# Editing a minibinder against cyclic pyranopterin monophosphate synthase

The target is cyclic pyranopterin monophosphate synthase, an enzyme of molybdenum cofactor biosynthesis. All structures and binding outcomes here come from computational prediction, and none is measured in an assay.

Target sequence: MSDLAPKLTHLNDAGQPAMVNVGGKAVTARVARARARVRLGADIVALVQAGDLPTRKGPVFQTAIIAGVMAAKKTADLIPLCHPLGLDDCQVSIEVLPPDSLLIECTARVTGKTGIEMEALTGASVAALTVYDMCKAMSHNIVIEEIRLLEKTGGKSDFHHQD

Starting design: MKKEKRYIVTLTVSFPKESKESNGSSGDSVVAKAFGTLIKANEANEVMKKARKSLKKNLKEFRKKYNLKDKDKIKVSYSVKELEEEEE

Predicted starting complex, target first:
Amino acid sequence: MSDLAPKLTHLNDAGQPAMVNVGGKAVTARVARARARVRLGADIVALVQAGDLPTRKGPVFQTAIIAGVMAAKKTADLIPLCHPLGLDDCQVSIEVLPPDSLLIECTARVTGKTGIEMEALTGASVAALTVYDMCKAMSHNIVIEEIRLLEKTGGKSDFHHQD
Amino acid sequence: MKKEKRYIVTLTVSFPKESKESNGSSGDSVVAKAFGTLIKANEANEVMKKARKSLKKNLKEFRKKYNLKDKDKIKVSYSVKELEEEEE
């Protein structure tokens, strides 16, 4: 009876379902990092110049970075079970991955009682979607190949993805 | 009532390798990365100061990853964008 299910974390001392009191959790520095990989095609990647990809809609990397940072801050508006958080820090990067792809990472930091892996994932995802949108006039073969969590630290358990 | 604004600072870095096509061997892929970070500040002239540590760290990691010797030949530019506070 003490092992009804490995995932039952909302039981009180009498073994009954109970609300989890988040107010009792420790306030810690928490970090999460996520990655998206976008295959654009070598022809599009060859257009990168001066550290960005120019298009008629504007510079792709800068625009996607802004979108990713904004989306990470608005994760609670998009993911219904996420609570609004005040991020201490949010960084998005976009790097050319030769010959045909971009690698996007979103790192988010908070001091608080709740993890932020969804914020990192959302930031990477929306940055990838923004790359797609700005480049879609040039190719119908753009693929967002992977979105994954790379790292989370500072909560109850840490996670690091191994390539 | 302190009224901090939000900014995104973007650093773009590239290492232009398209050189010696003429007759020689070449080492020649374009290496490019952009980084953007959220900064809260009261005014725009504080933003680069607050971003400096993060930007230096990212640039240092970029140089290490690509085994960039010394300096030079790396093109760097910055942009700052103020975010608006609206949306209902």

The 88-residue binder lays its second strand alongside a target strand. Binder A32, A34, G36 and L38 form backbone hydrogen bonds with target V96, I94, V92 and C90, respectively. Binder R6, I8, T10 and L38 rest against the target's helical face between Q62 and K73, while T12 and S14 meet its A50–G51 loop. Binder K33 and K65 form salt bridges with target E95.

Each step edits the reference, meaning the best design so far. Edits always refer to binder residues.

## Step 1: A32V and L38N

Both edits sit in the second strand. Besides pairing with the target backbone, A32 touches target G51, and L38 lies against target V69 and K73. Due to A32V and L38N, the predicted interaction is severely undermined, and both are dropped.

The variant has no reliable pose from which to read contacts. Valine may crowd the target loop, or asparagine may be too polar to replace leucine, but the effects cannot be separated.

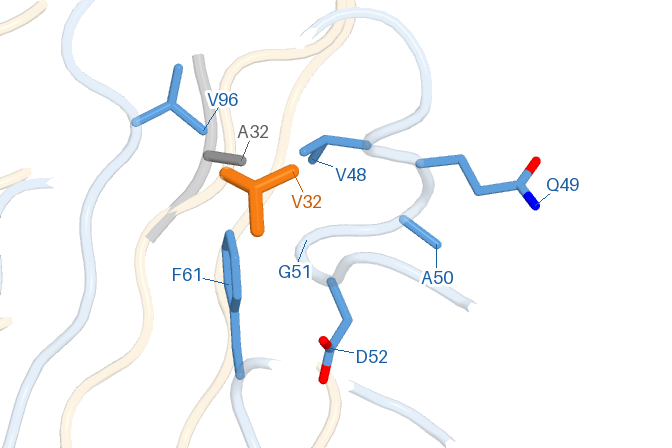
A32V, overlaid on the earlier pose near target V48, G51, F61 and V96, with the old side chain gray, the new one orange and target residues blue. In every panel, a dashed line is a polar contact in that particular model; the discussion ignores those that don't recur across predictions.

## Step 2: V13P and A34S

V13, in the first strand, grazes target G51. A34 contacts target F61 and pairs with target I94. Here's the takeaway for V13P and A34S: predicted binding holds steady, and the reference stays.

S34 keeps the pairing and trades the F61 contact for a hydrogen bond to the target's G51 backbone, while P13 makes no lasting contact. Binder F35 gains target Q91, but R6 and T12 lose their contacts. Gains and losses may cancel.

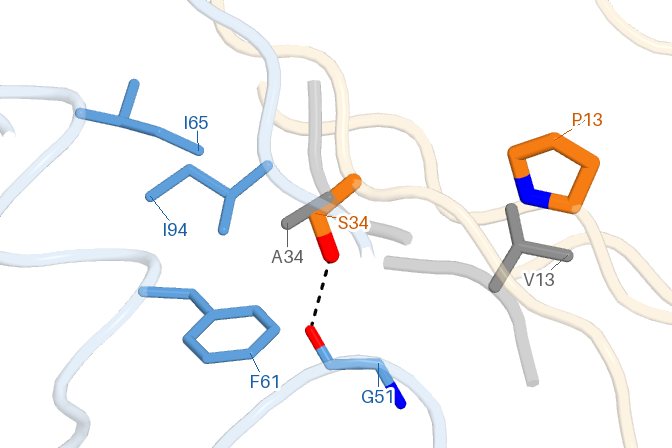
A34S and V13P with target G51, F61, I65 and I94.

## Step 3: F35L and L38Y

F35 only brushes target I65 and Q91–S93, while L38 sits against target V69 and K73. F35L with L38Y, compared with the reference, produces looser predicted binding, so neither is kept.

L35 touches target S93. Y38 keeps leucine's contacts, adds packing on target C90 and hydrogen-bonds to target K73. However, binder R6 no longer packs against K73, and binder K33 loses its salt bridge to target E95. The new contacts may come at the expense of the surrounding fit.

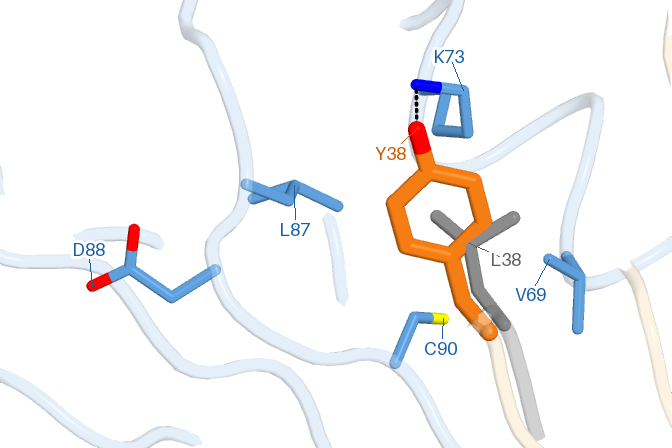
L38Y with target V69, K73 and C90.

## Step 4: E21K

This edit reverses the charge of a loop residue with no stable target contact. Due to E21K, the predicted interaction is neither helped nor harmed, and the edit is left behind.

K21 finds no partner either, and is probably too distant for its charge to matter.

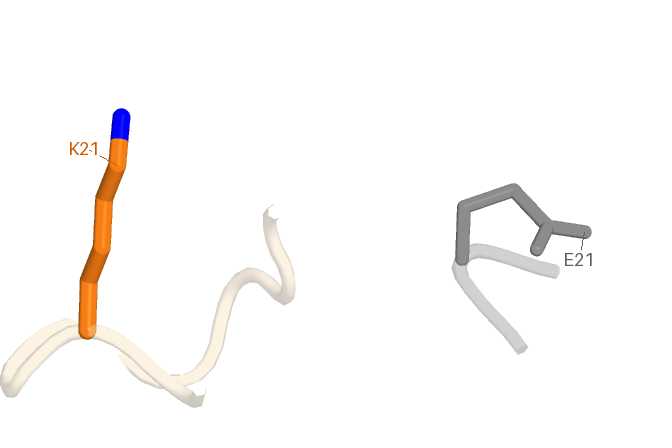
E21K, with the old binder overlaid on the new pose and no target residue near enough to draw.

## Step 5: S14T

S14, in the first strand, touches target A50. Here's the takeaway for S14T: predicted binding deteriorates sharply, and serine stays.

T14 touches both A50 and G51 of the target, so the contacts do not explain the drop. A branch next to the backbone may fit awkwardly against this loop.

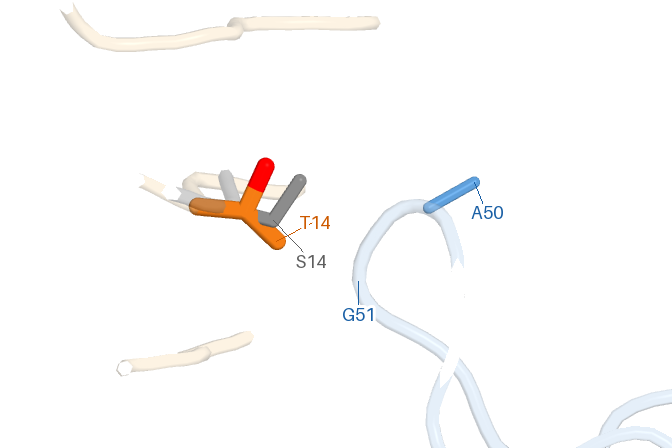
S14T with target A50 and G51.

## Step 6: T37N

T37, in the second strand, hydrogen-bonds to target D89 and the C90 backbone, and lies against target Q91. T37N, compared with the reference, produces tighter predicted binding and becomes the new reference.

N37 keeps the Q91 contact but loses both hydrogen bonds. Binder S79, K81 and L83 also lose contacts with the target's helical face. These losses do not explain the gain, though the small amide may suit the neighboring glutamine.

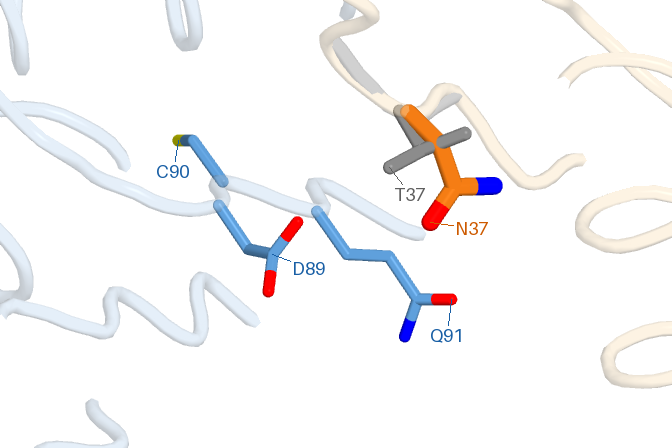
T37N with target D89, C90 and Q91.

## Step 7: T10I

In the reference, first-strand T10 makes only glancing contact with target Q62. Due to T10I, the predicted interaction is reinforced, and the edit is carried forward.

I10 packs against target Q62 and I66. Isoleucine keeps the branched shape that suits a strand, and its larger nonpolar surface probably covers the target's I66 better.

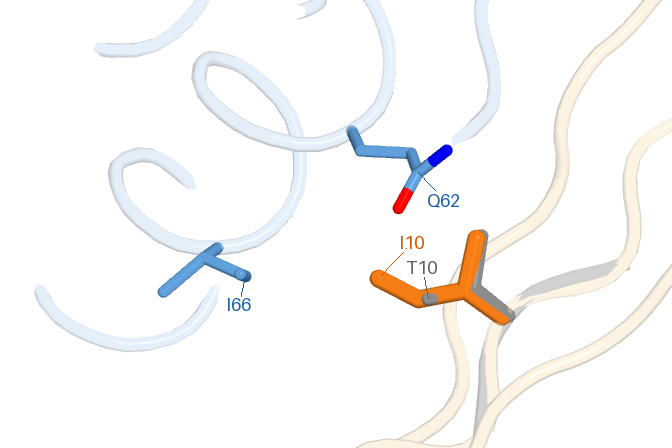
T10I with target Q62 and I66.

## Step 8: N37Y

In the current reference, N37 both touches and hydrogen-bonds to target Q91. Here's the takeaway for N37Y: predicted binding deteriorates, so asparagine stays.

Y37 touches Q91 without the hydrogen bond. Binder I10 gains target I65, S79 regains its bond to target Q62, and K57 moves away from the like-charged target R109, yet these do not compensate. Of the three residues tried here, the compact amide seems the best match for Q91.

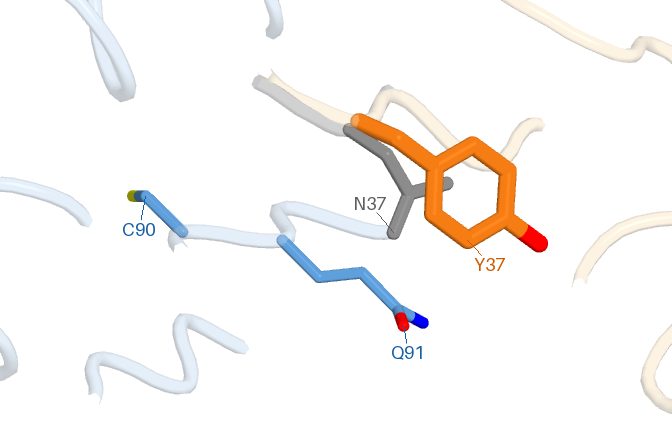
N37Y with target C90 and Q91.

## Step 9: E84N

E84, in the loop after the third strand, has no persistent target contact. E84N, compared with the reference, produces equivalent predicted binding and is not adopted.

N84 is also unengaged, so removing the charge probably costs the interface little.

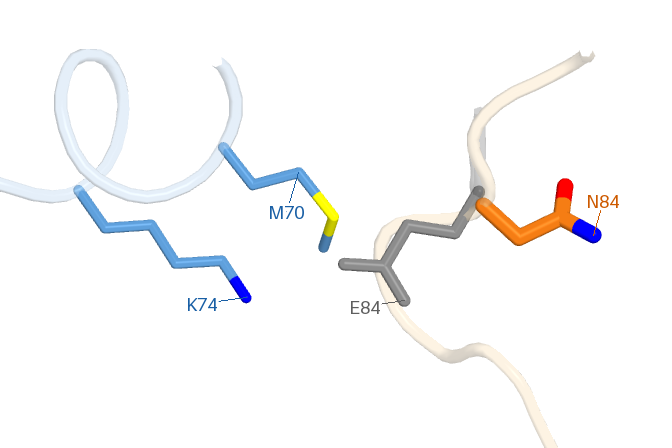
E84N with target M70 and K74.

## Step 10: L83I

L83, in the same loop, skims target M70 and K73. Due to L83I, the predicted interaction is essentially undisturbed, and the reference stands.

I83 has no consistent target contact, which suggests that leucine's light touch contributes little.

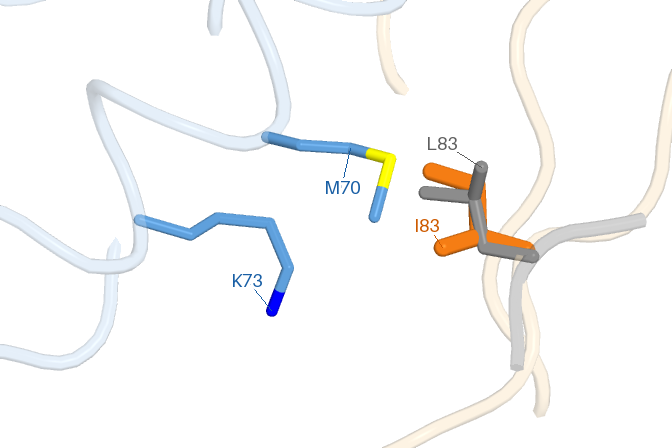
L83I with target M70 and K73.

## Step 11: S14M

S14 now lies only lightly against target A50 and G51. Here's the takeaway for S14M: predicted binding holds steady, and the edit is not kept.

M14 contacts target Q49, A50 and G51, and binder N58 hydrogen-bonds to target Q91. Since methionine is tolerated where threonine was not, branching may matter more than size, although the two were tried on different references.

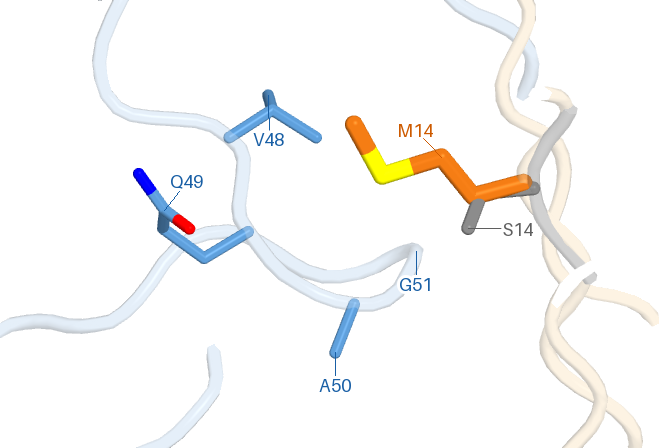
S14M with target Q49, A50 and G51.

## Step 12: A32P

A32 touches target G51 and pairs with the backbone of target V96. A32P, compared with the reference, produces much looser predicted binding and is discarded.

P32 contacts target V48 and V96 but loses G51 and the backbone hydrogen bond. Proline has no amide hydrogen to donate and restricts the backbone, so it probably frays this end of the pairing.

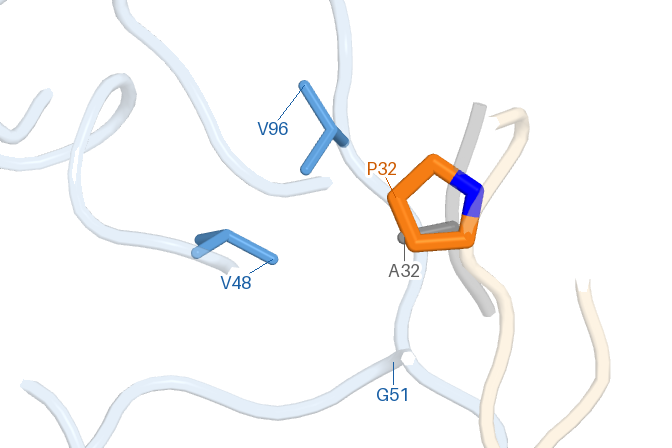
A32P with target V48, G51 and V96.

## Step 13: R6Q and G36L

R6, in the first strand, rests against the like-charged target K73. G36 pairs with target V92. Due to R6Q and G36L, the predicted interaction is badly undermined, and both are dropped.

No dependable pose emerges. Leucine may not fit near target I65 and V92, where glycine needs no side-chain room, but this step does not isolate it from R6Q.

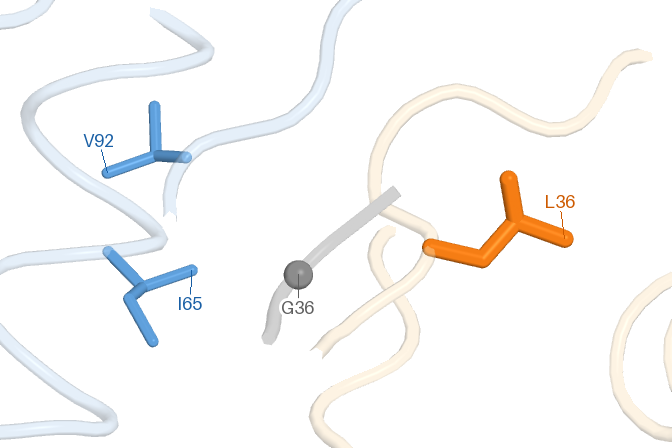
G36L, overlaid on the earlier pose, with target I65 and V92.

## Step 14: K81V

K81, in the third strand, lies against target I66. Here's the takeaway for K81V: predicted binding holds steady, and lysine stays.

V81 keeps that contact, and binder N58 hydrogen-bonds to target Q91. Valine and the carbon chain of lysine probably offer I66 similarly useful nonpolar surfaces.

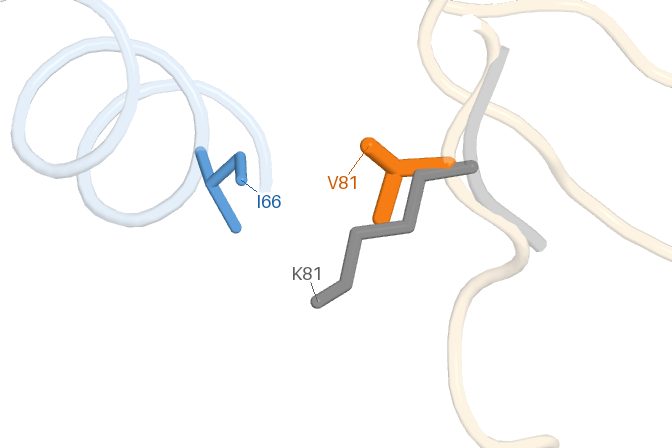
K81V with target I66.

## Step 15: S29A and E84N

Neither S29, in the second strand, nor loop residue E84 has a stable target contact. S29A with E84N, compared with the reference, produces equivalent predicted binding, and neither is adopted.

Both replacements remain unengaged, consistent with positions outside the working interface.

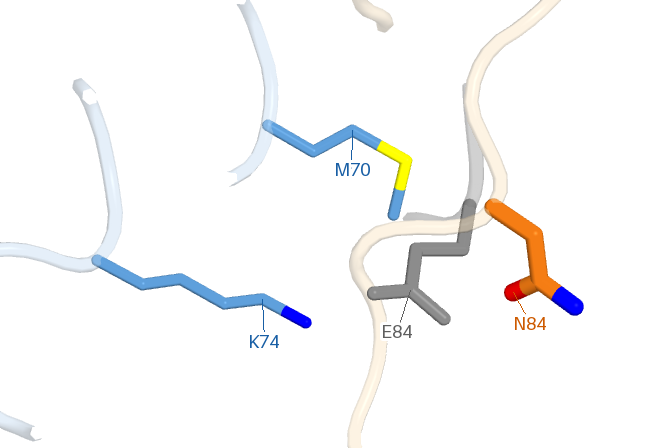
E84N with target M70 and K74.

## Step 16: K33E and L83H

K33, in the second strand, forms a salt bridge with target E95, while L83 grazes target M70 and K73. Due to K33E and L83H, the predicted interaction is undermined, and the reference stays.

E33 puts a negative charge beside E95, and H83 touches M70. Binder I10, N58 and K65 gain contacts, while R6 loses its packing on target K73 and N37 its bond to target Q91. Turning attraction into repulsion is the likeliest cause, though L83H may contribute.

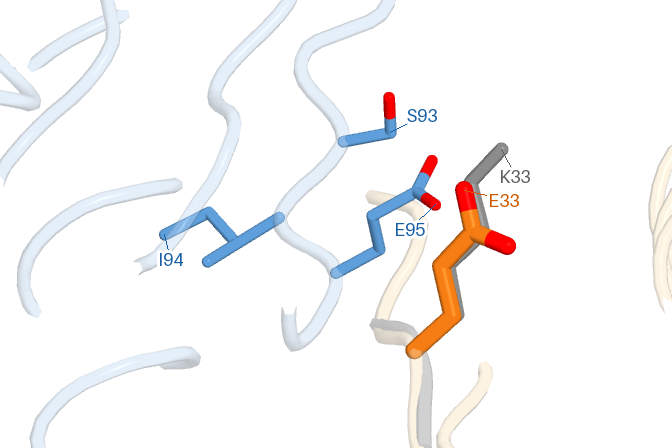
K33E with target S93, I94 and E95.

## Step 17: K40P and K65F

K40, in the second strand, hydrogen-bonds to the backbone of target L87. K65, in the helix, forms a salt bridge with target E95. Here's the takeaway for K40P and K65F: predicted binding deteriorates sharply, and both are discarded.

Neither new residue holds a target contact. Binder K57 moves away from target R109, but this apparently cannot offset losing polar anchors at both ends of the paired strand. Either edit could dominate.

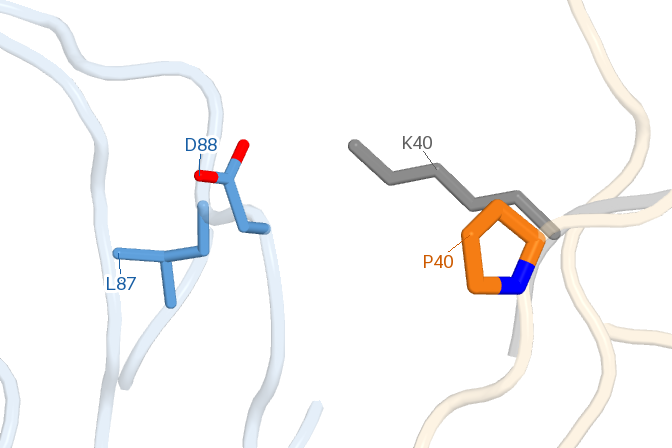
K40P with target L87 and D88.

## Step 18: R6E and V30I

R6 sits against the positive target K73, and V30, in the second strand, just reaches target V48 and V96. R6E with V30I, compared with the reference, produces tighter predicted binding, and both are carried forward.

E6 forms a salt bridge with K73, and the longer I30 packs against V48. Binder N58 bonds to target Q91, and K57 moves away from target R109. Better charge matching and fuller packing are both plausible reasons, and neither is isolated.

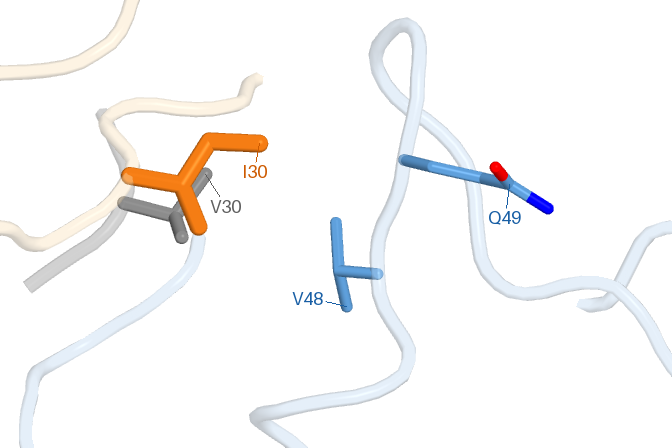
V30I with target V48 and Q49.

## The resulting design

The best design overall comes from step 18 and carries R6E, T10I, V30I and T37N. Its predicted binding is far better than that of the starting design, and its interface is modelled with confidence.

Final design: MKKEKEYIVILTVSFPKESKESNGSSGDSIVAKAFGNLIKANEANEVMKKARKSLKKNLKEFRKKYNLKDKDKIKVSYSVKELEEEEE

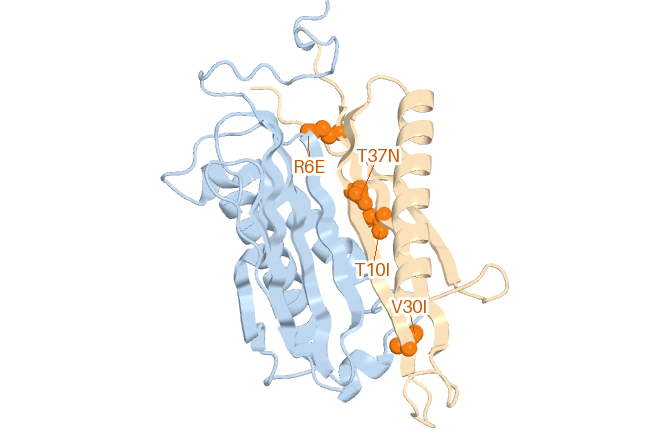
The whole final complex, with the target pale blue, the binder pale orange and side chains that differ from the start shown as orange spheres.

## What this target wants

The predictions favor a binder strand paired with target C90–V96 through positions 32, 34, 36 and 38. The best design keeps small residues at the first three and leucine at 38. Proline at 32 is unfavorable, and bulk at 32 or 36 and asparagine or tyrosine at 38 are suspect, though tried only alongside other edits.

Nonpolar side chains are favored against the target's helical face, with binder I8, I10 and L38 covering target I66 and V69. Binder I30 adds packing on target V48. Beside the target's A50–G51 loop, binder position 14 accepts serine or methionine, while threonine is best avoided.

Around this core, the predictions favor matched polar partners: asparagine at binder 37 for target Q91, lysines at 33 and 65 for target E95, glutamate at 6 for target K73, and lysine at 40 for the target's L87 backbone. Only position 37 among these was tested alone. The predictions argue against an aromatic ring there and against like charges facing each other, and they show little gain from editing binder positions such as 21, 29 and 84 that do not engage the target.